A binder for this site has to cover exposed hydrophobic side chains on a group of strands while accommodating the charged residues and free backbone groups around them. The site belongs to 2-amino-4-hydroxy-6-hydroxymethyldihydropteridine diphosphokinase from Candidatus Edwardsbacteria, and the design is a 66-residue minibinder. All structures and binding effects described here are computed, not measured.

Target sequence: MKISKEKAVRAYIGLGSNLGKRLGNIRSAIAALEQVPGIIIMNTSSVYETEPVGNVNQPKFLNSVMEIETRLPAAELLISLQRIEKHLGRKRQRKDEPRIIDLDILYYDQLVTSTEQLTLPHAQAAMRAFVMVPLLEIAPDLVDPSRKKKISEILAGLDIDGQGVRKLDKSRY

Starting binder sequence: QEPEEIELTEEEAEELVAELYEDLKRRGVQNLTEAKARRKVEQGFGVPRNYRLVRRADGTYVLRRV

Predicted starting complex, target first:
């Protein structure tokens, strides 16, 4: 019998950490996502070290972006990410510390939506070099559906002064 | 009308898993194993819309409508 495949939705997830063992936190988040039913991680960008925006005393971030295929609706995907953030934060975070890991949905297929719970594409993604640089690495042909522009075009027009982004040497991880 | 269950031979079920495995391998998915691909087919990857691969207690395979 010939079985037809159902298309999964392609989505892009931003990962960031600026507390504790930042690289380990990113790896733990990726491992947790691997275990979420209805998600397949298709690709992960290099890790980049980036300057915090607007806070002079915060440590530098490590950032990465991943491409996934998912059968989860966007709202359920968000809940899964929030669950992972809470789990990883509760293991390492005291009440008065910053979060150990941030997970954001950057793009969910070509969906454009804005609700109290979820804005897609992510409201800040196109303005952030720490999103656009890793995203260009793994998704050069992605078109931002709200801006109608390729990631390469968005990045080329972005004012990146004050947005330091440096690719981490692969030998370190 | 779509059937509630579509019975599969063991060979047909393994072909679904092998097809997903080879597709993901070709696309460069890291840390891929046959067991991982099987779990993903059971979660609905590589099967018709609204079906999941299920192994019944007696060892037979079906695509069950969800």
């Amino acid at each position: 019998m010939k079985i037809s495949k159902e298309k999964a939705v392609r989505a892009y997830i931003g990962l960031g950490s600026n507390l504790g063992k930042r690289l380990g936190n990113i790896r733990s988040a990726i491992a947790a996502l691997e275990q979420v039913p209805g998600i397949i991680i298709m690709n992960t960008s290099s890790v980049y070290e980036t300057e915090p925006v607007g806070n002079v005393n915060q440590p530098k971030f490590l950032n990465s972006v991943m491409e996934i295929e998912t059968r989860l609706p966007a709202a359920e995907l968000l809940i899964s990410l929030q669950r992972i953030e809470k789990h990883l934060g509760r293991k390492r975070q005291r009440k008065d510390e910053p979060r150990i890991i941030d997970l954001d949905i950057l793009y969910y297929d070509q969906l454009v939506t804005s609700t109290e719970q979820l804005t897609l594409p992510h409201a800040q993604a196109a303005m952030r070099a720490f999103v656009m640089v890793p995203l260009l690495e793994i998704a050069p042909d992605l078109v931002d559906p709200s801006r109608k522009k390729k990631i390469s075009e968005i990045l080329a027009g972005l004012d990146i002064d004050g947005q330091g982004v440096r690719k981490l040497d692969k030998s370190r991880y | 009308q779509e059937p509630e269950e579509i019975e599969l031979t063991e060979e047909e079920a393994e072909e679904l898993v092998a097809e997903l495995y080879e597709d993901l391998k070709r696309r460069g998915v890291q840390n891929l194993t046959e067991a991982k691909a099987r779990r993903k087919v059971e979660q609905g990857f590589g099967v018709p819309r609204n079906y999941r691969l299920v192994r019944r207690a007696d060892g037979t395979y079906v695509l069950r409508r969800v």

At the start, binder L24 rests on target I40 and M42, and binder F45 sits among target A8, G38, I39, I40, E69, T70 and R71. Binder L16, P48 and L63 gather around target I3. Each round edits the reference, meaning the best binder so far, and is judged against it.

For binding to the target, K40Y is predicted to be beneficial. The lysine, in the binder's second helix, lies against target I40 and hydrogen-bonds to the backbone of target V36 and I39. Tyrosine keeps only the packing, and the salt bridge from binder K36 to target E34 also goes. A broad ring may cover the isoleucine well enough to outweigh those polar losses. K40Y enters the reference.

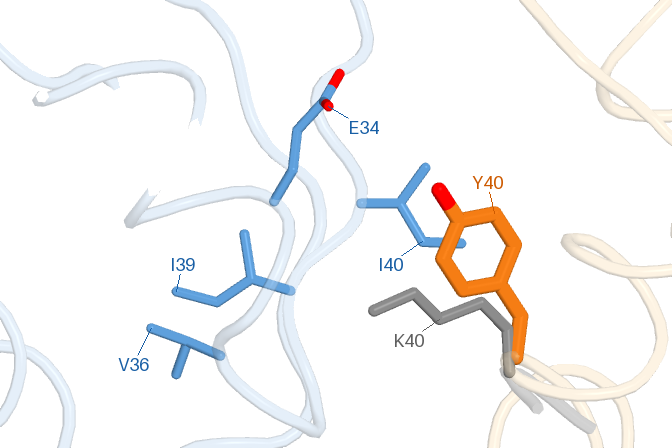
K40Y, with the old side chain gray, the new one orange, and target E34, V36, I39 and I40 blue. In every panel, a dashed line is a polar contact in that particular model; the text goes by what most predictions agree on, which may be fewer bonds.

Under the E15H/G44A variant, interaction with the target is expected to be strongly disfavoured. Binder E15, in the first helix, only grazes target M1, while the backbone of loop residue G44 hydrogen-bonds to target R71. The variant cannot be placed reliably on the target. Alanine may crowd the loop or restrict its backbone, but the two edits are not separated.

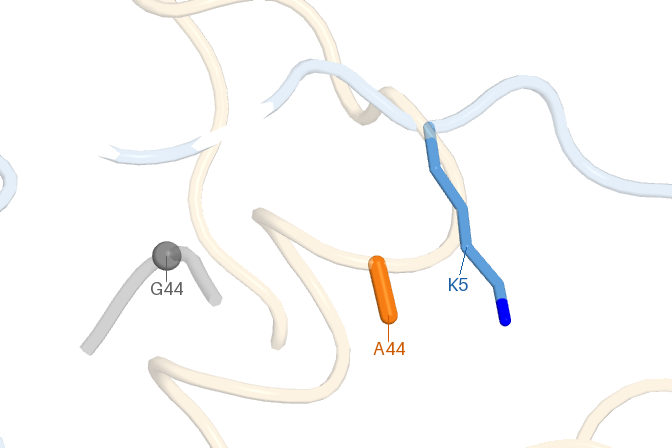
G44A overlaid on the reference pose, with target K5.

It seems from the modelling that L16R/G28N, when placed in the reference, is unfavorable to binding. Position 16 in the binder's first helix still meets target I3, and loop position 28 still only brushes target M42. These unchanged contacts do not explain the decline, although a charged arginine is plausibly a poorer partner for isoleucine than leucine is.

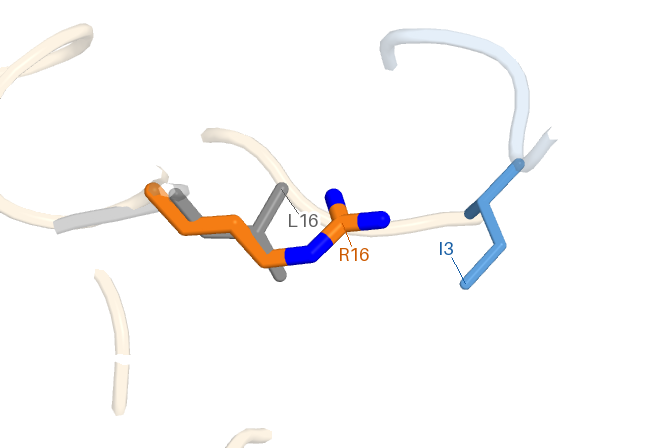
L16R beside target I3.

For binding to the target, E15K/R27K is computed to be neutral. In the first helix, K27 reproduces the arginine's packing on target M42, its salt bridge to target E69 and its proximity to the like charge of target R10. Binder position 15 loses its marginal touch on target M1, which binder I6 now contacts. Either basic residue appears to serve at 27, and the reference stays unchanged.

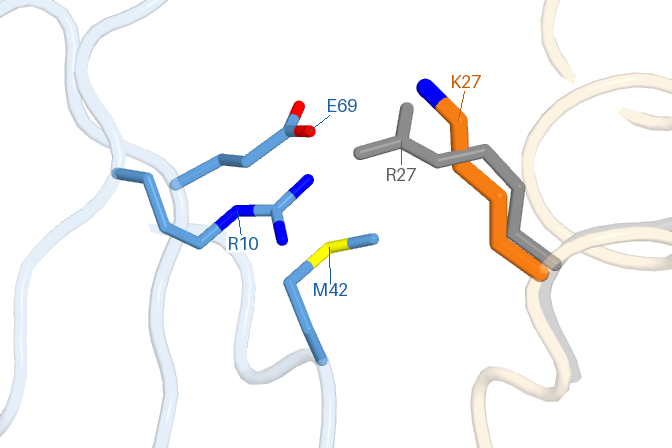
R27K with target R10, M42 and E69.

Under the Q43E/R49K variant, interaction is predicted to be favoured. E43, in the second helix, keeps the glutamine's contact with target P37 and its hydrogen bond to the backbone of target G38. Loop residue K49 lies against target E6, as the arginine does. A new hydrogen bond from binder R39 to the backbone of target E34 may contribute, but neither edit can take the credit alone. Both are carried forward.

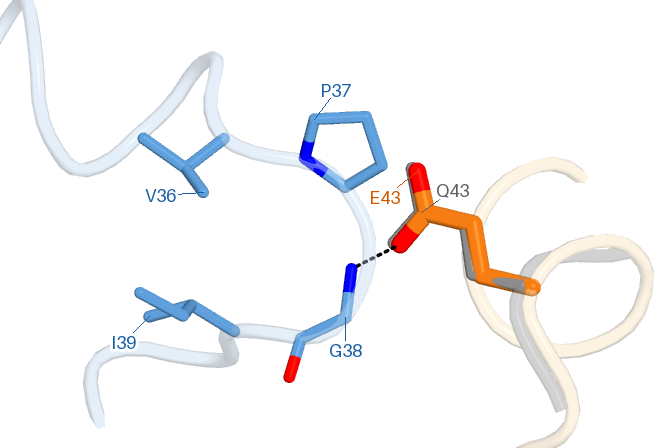
Q43E with target V36, P37, G38 and I39.

In the reference, E19D/G44A seems highly unfavorable to predicted binding. Beforehand, E19 in the first helix has only glancing contact with target M1 and K5, and G44 bonds through its backbone to target R71. Afterwards, no dependable bound arrangement emerges. Suspicion falls on G44A, since both variants containing it behave this way.

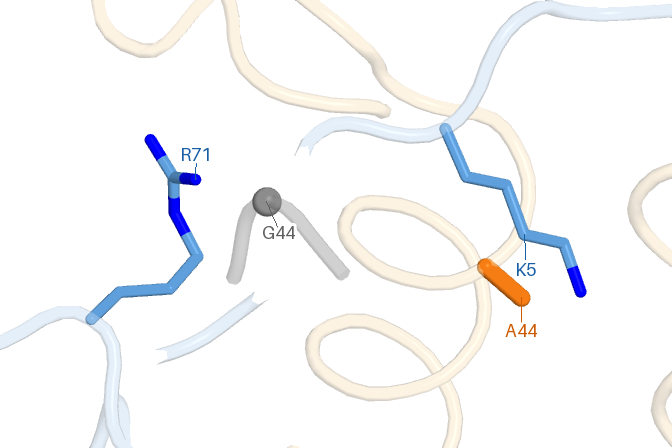
G44A superimposed on the reference pose, with target K5 and R71.

For binding to the target, E19Q/Y40M is predicted to be severely detrimental. Binder E19 scarcely reaches the target, whereas Y40 covers target I40, and the variant's complex is too uncertain to supply new contacts. If methionine is responsible, hydrophobicity alone is insufficient at 40: it offers neither tyrosine's flat ring nor lysine's hydrogen-bond donor.

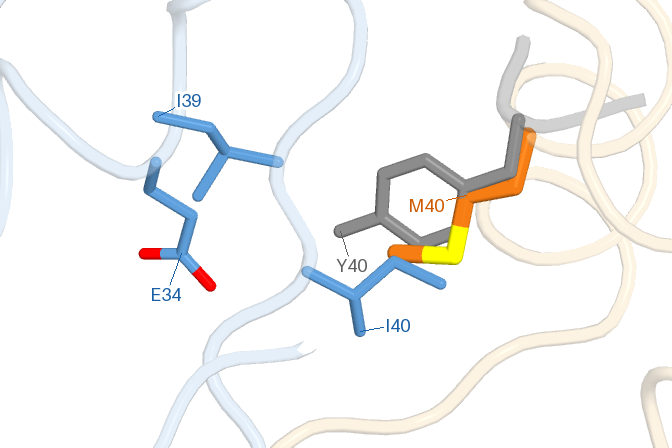
Y40M with target E34, I39 and I40.

Under the V29A/Q30Y variant, modelled interaction is favoured. Both positions lie in the loop between the binder's helices, where alanine preserves valine's contact with target M42. Q30 has no lasting partner, but Y30 lies against target I30, E34, I41 and T44 and forms a backbone-to-backbone hydrogen bond with that I41. Binder N31 also gains a hydrogen bond to target E34. The wider interface probably explains the gain, though the smaller alanine may help the loop settle. Both edits join the reference.

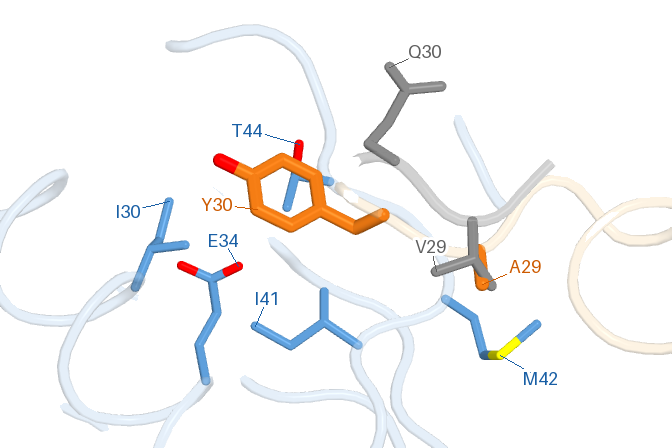
V29A/Q30Y with target I30, E34, I41, M42 and T44.

It seems that L24H/R52S, placed in the reference, is unfavorable to computed binding. H24, in the first helix, retains the contacts with target I40 and M42 and adds packing and a hydrogen bond to target E69. S52, in the second strand, removes a positive charge near target R71 and finds no partner. Both changes look helpful, so the contacts leave the result unexplained. One possibility is the cost of burying polar histidine on a hydrophobic patch.

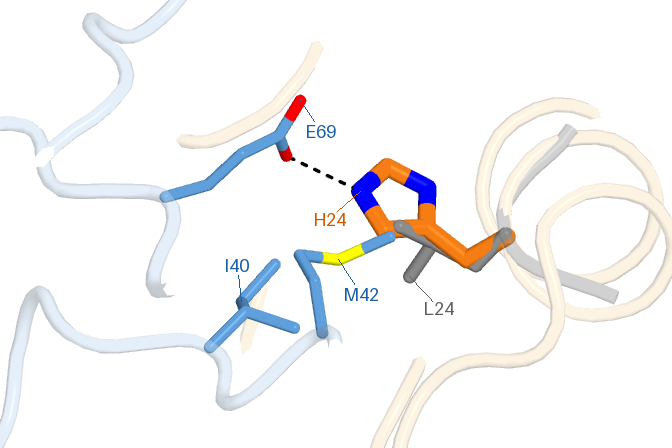
L24H with target I40, M42 and E69.

For binding to the target, E19S/A29G is expected to be strongly detrimental. Binder E19 by now forms a salt bridge with target K5, which serine replaces with a hydrogen bond. Glycine gives up alanine's packing and only skims target I41 and M42. Binder N31, F45 and P48 also lose contacts with target E34, E69 and S4, respectively. A more flexible loop lacking its methyl group might unsettle the wider interface.

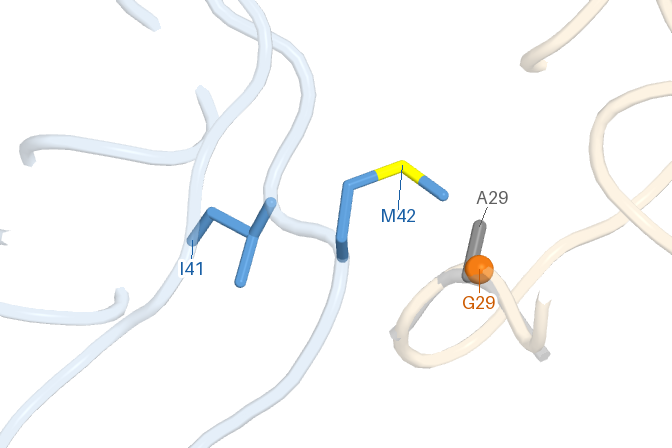
A29G with target I41 and M42.

Under the K49R variant, interaction is predicted to be essentially unaffected. Arginine keeps the loop against target E6 and adds a salt bridge to it, while binder P48 loses contact with target S4. These changes may cancel, or an exposed ion pair may simply be worth little. The reference keeps K49.

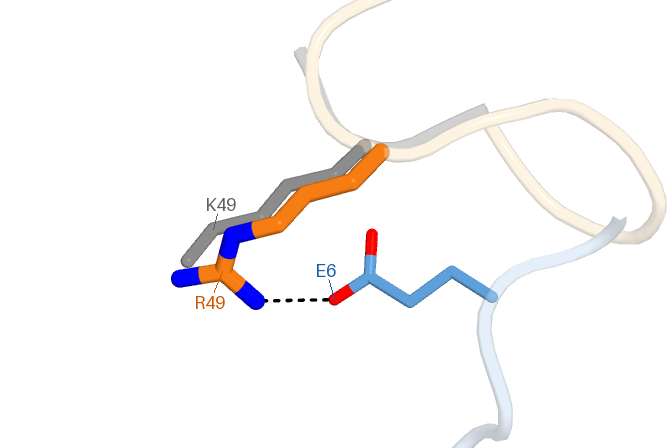
K49R beside target E6.

The modelling suggests that G44A/F45L is highly unfavorable to binding. In the reference, this loop supplies the backbone bond to target R71 and the ring nestled between target A8, I40, T70 and their neighbours. The variant has no trustworthy placement. Leucine may fill that space poorly, but with G44A present, its own effect cannot be read.

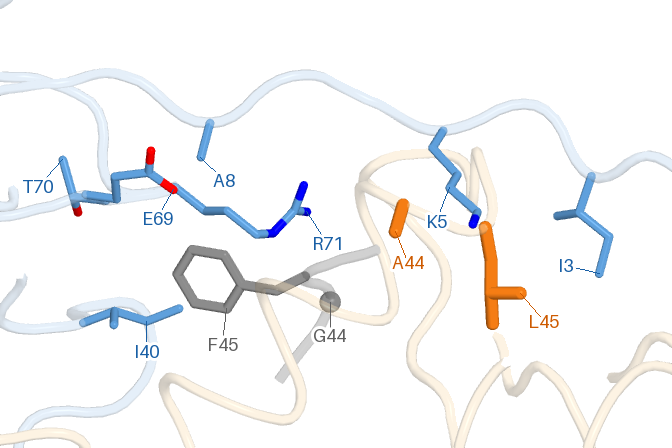
G44A/F45L overlaid on the reference pose, with target I3, K5, A8, I40, E69, T70 and R71.

For binding to the target, A29K/Y40K is computed to be very detrimental. K29 leaves target M42 for a salt bridge with target E34 and a hydrogen bond to the backbone of target I41. K40 stays on target I40 and bonds to the backbone of target I39, as binder E12 now does to that of target M1. Meanwhile, binder Y30 loses its packing on target I30 and E34 and its backbone bond to target I41. The new polar contacts apparently cannot repay the disturbance of one tyrosine and the removal of another.

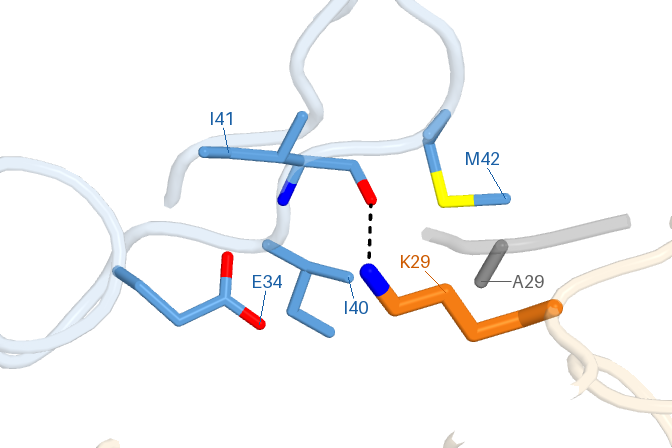
A29K with target E34, I40, I41 and M42.

Under the E12F/L16K variant, interaction is expected to be disfavoured. In the first helix, E12 brushes target M1 and L16 rests on target I3, but neither replacement holds a contact. Binder E19 loses its salt bridge to target K5, V47 loses its backbone bond to target E6, and R52 is no longer near target R71. Together with L16R, this suggests that positive charge suits position 16 poorly, although neither substitution is tested alone.

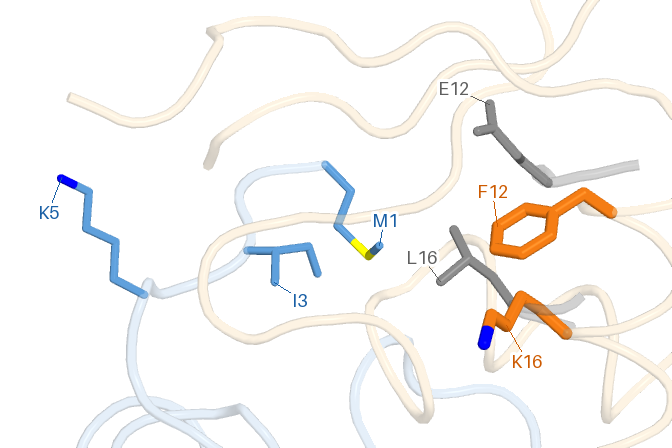
E12F/L16K with target M1, I3 and K5.

It seems that E19Q alone is inconsequential for predicted binding. The salt bridge to target K5 dwindles to a faint touch at no evident cost. This points to Y40M as the likelier cause of the E19Q/Y40M result, although the reference has changed since that round. E19 is retained.

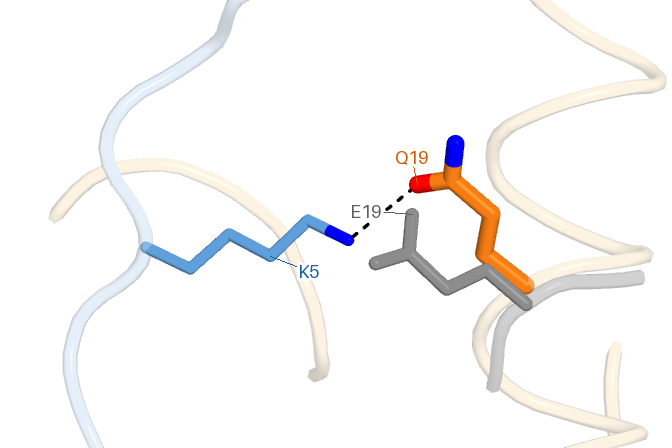
E19Q beside target K5.

For binding to the target, E43D is modelled as neutral. The shorter acid keeps the contact with target P37 and the bond to the backbone of target G38, and its own backbone gains a hydrogen bond to target R71. Side-chain length appears to matter little between these two acids, and E43 stays.

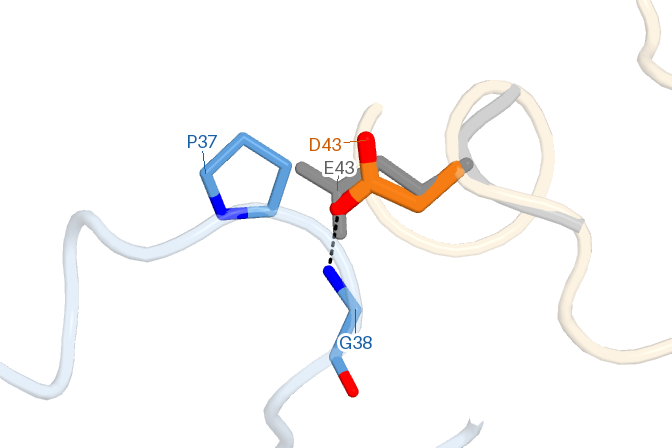
E43D with target P37 and G38.

Under the E19D variant, computed interaction is about the same, so the edit is not adopted. Aspartate loses the salt bridge to target K5, and binder P48 slips from target S4. With the bridge again looking dispensable, G44A and A29G become the more probable causes of the large declines in their pairings with edits at 19.

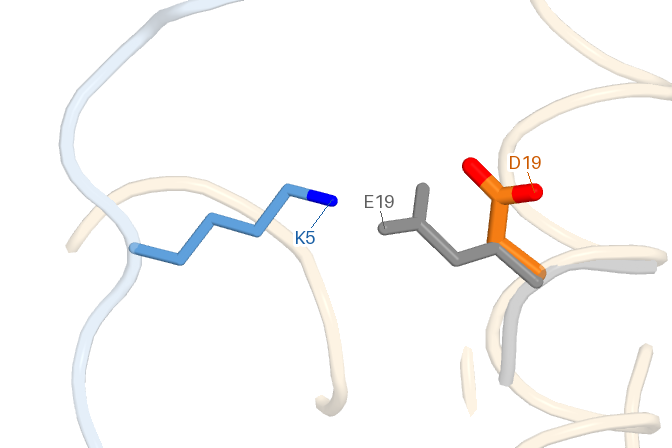
E19D with target K5.

When placed in the reference, R39N/P48Y is predicted to be unfavorable to binding. In the second helix, asparagine loses the arginine's hydrogen bond to the backbone of target E34. In the loop, tyrosine keeps proline's contact with target I3 but not with target S4, and binder R52 moves away from target R71. Shorter reach at 39 or lost rigidity at 48 could be responsible.

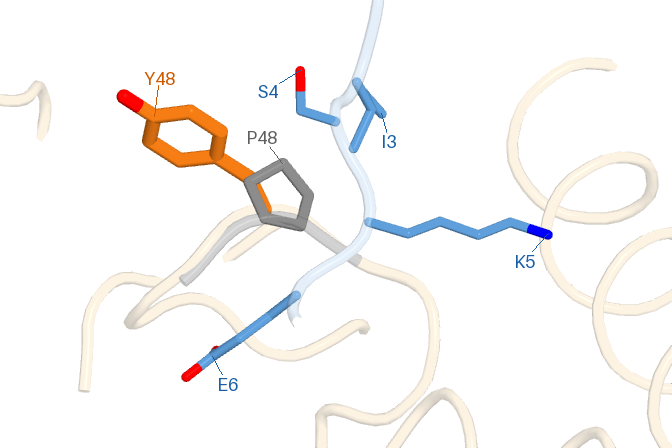
P48Y with target I3, S4, K5 and E6.

The best design overall carries V29A/Q30Y/K40Y/Q43E/R49K. Its predicted binding is far better than that of the starting binder, and its interface is modelled with confidence.

Final binder sequence: QEPEEIELTEEEAEELVAELYEDLKRRGAYNLTEAKARRYVEEGFGVPKNYRLVRRADGTYVLRRV

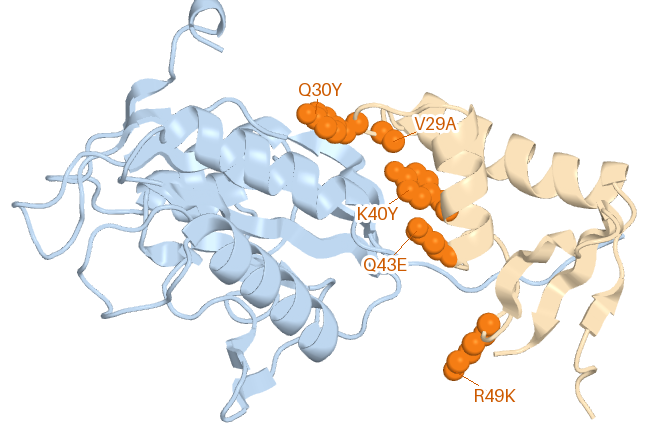
The final complex, with the target pale blue, the binder pale orange, and side chains that differ from the start as orange spheres.

Against this target, the predictions favor aromatic and aliphatic cover for the hydrophobic surface, supported by backbone hydrogen bonds. On the binder, that means tyrosine at 40 over target I40, tyrosine at 30 beside target I30 and I41, and the original phenylalanine at 45. They also favor leucine at 16 and 24, a small nonpolar side chain at 29 against target M42, and glycine at 44 beside target R71. Binder R39 and P48 are worth keeping, though like most of these preferences, that rests on paired edits.

The binder's polar rim is more permissive, accepting arginine or lysine at 27 and 49, either acid at 43, and glutamate, glutamine or aspartate at 19. The designs predicted to fare worse are those with alanine at 44, methionine at 40, glycine or lysine at 29, histidine at 24, or a positive charge at 16, along with the R39N/P48Y pair. Above all, the predictions favor preserving close nonpolar packing over trading it for extra salt bridges or side-chain hydrogen bonds.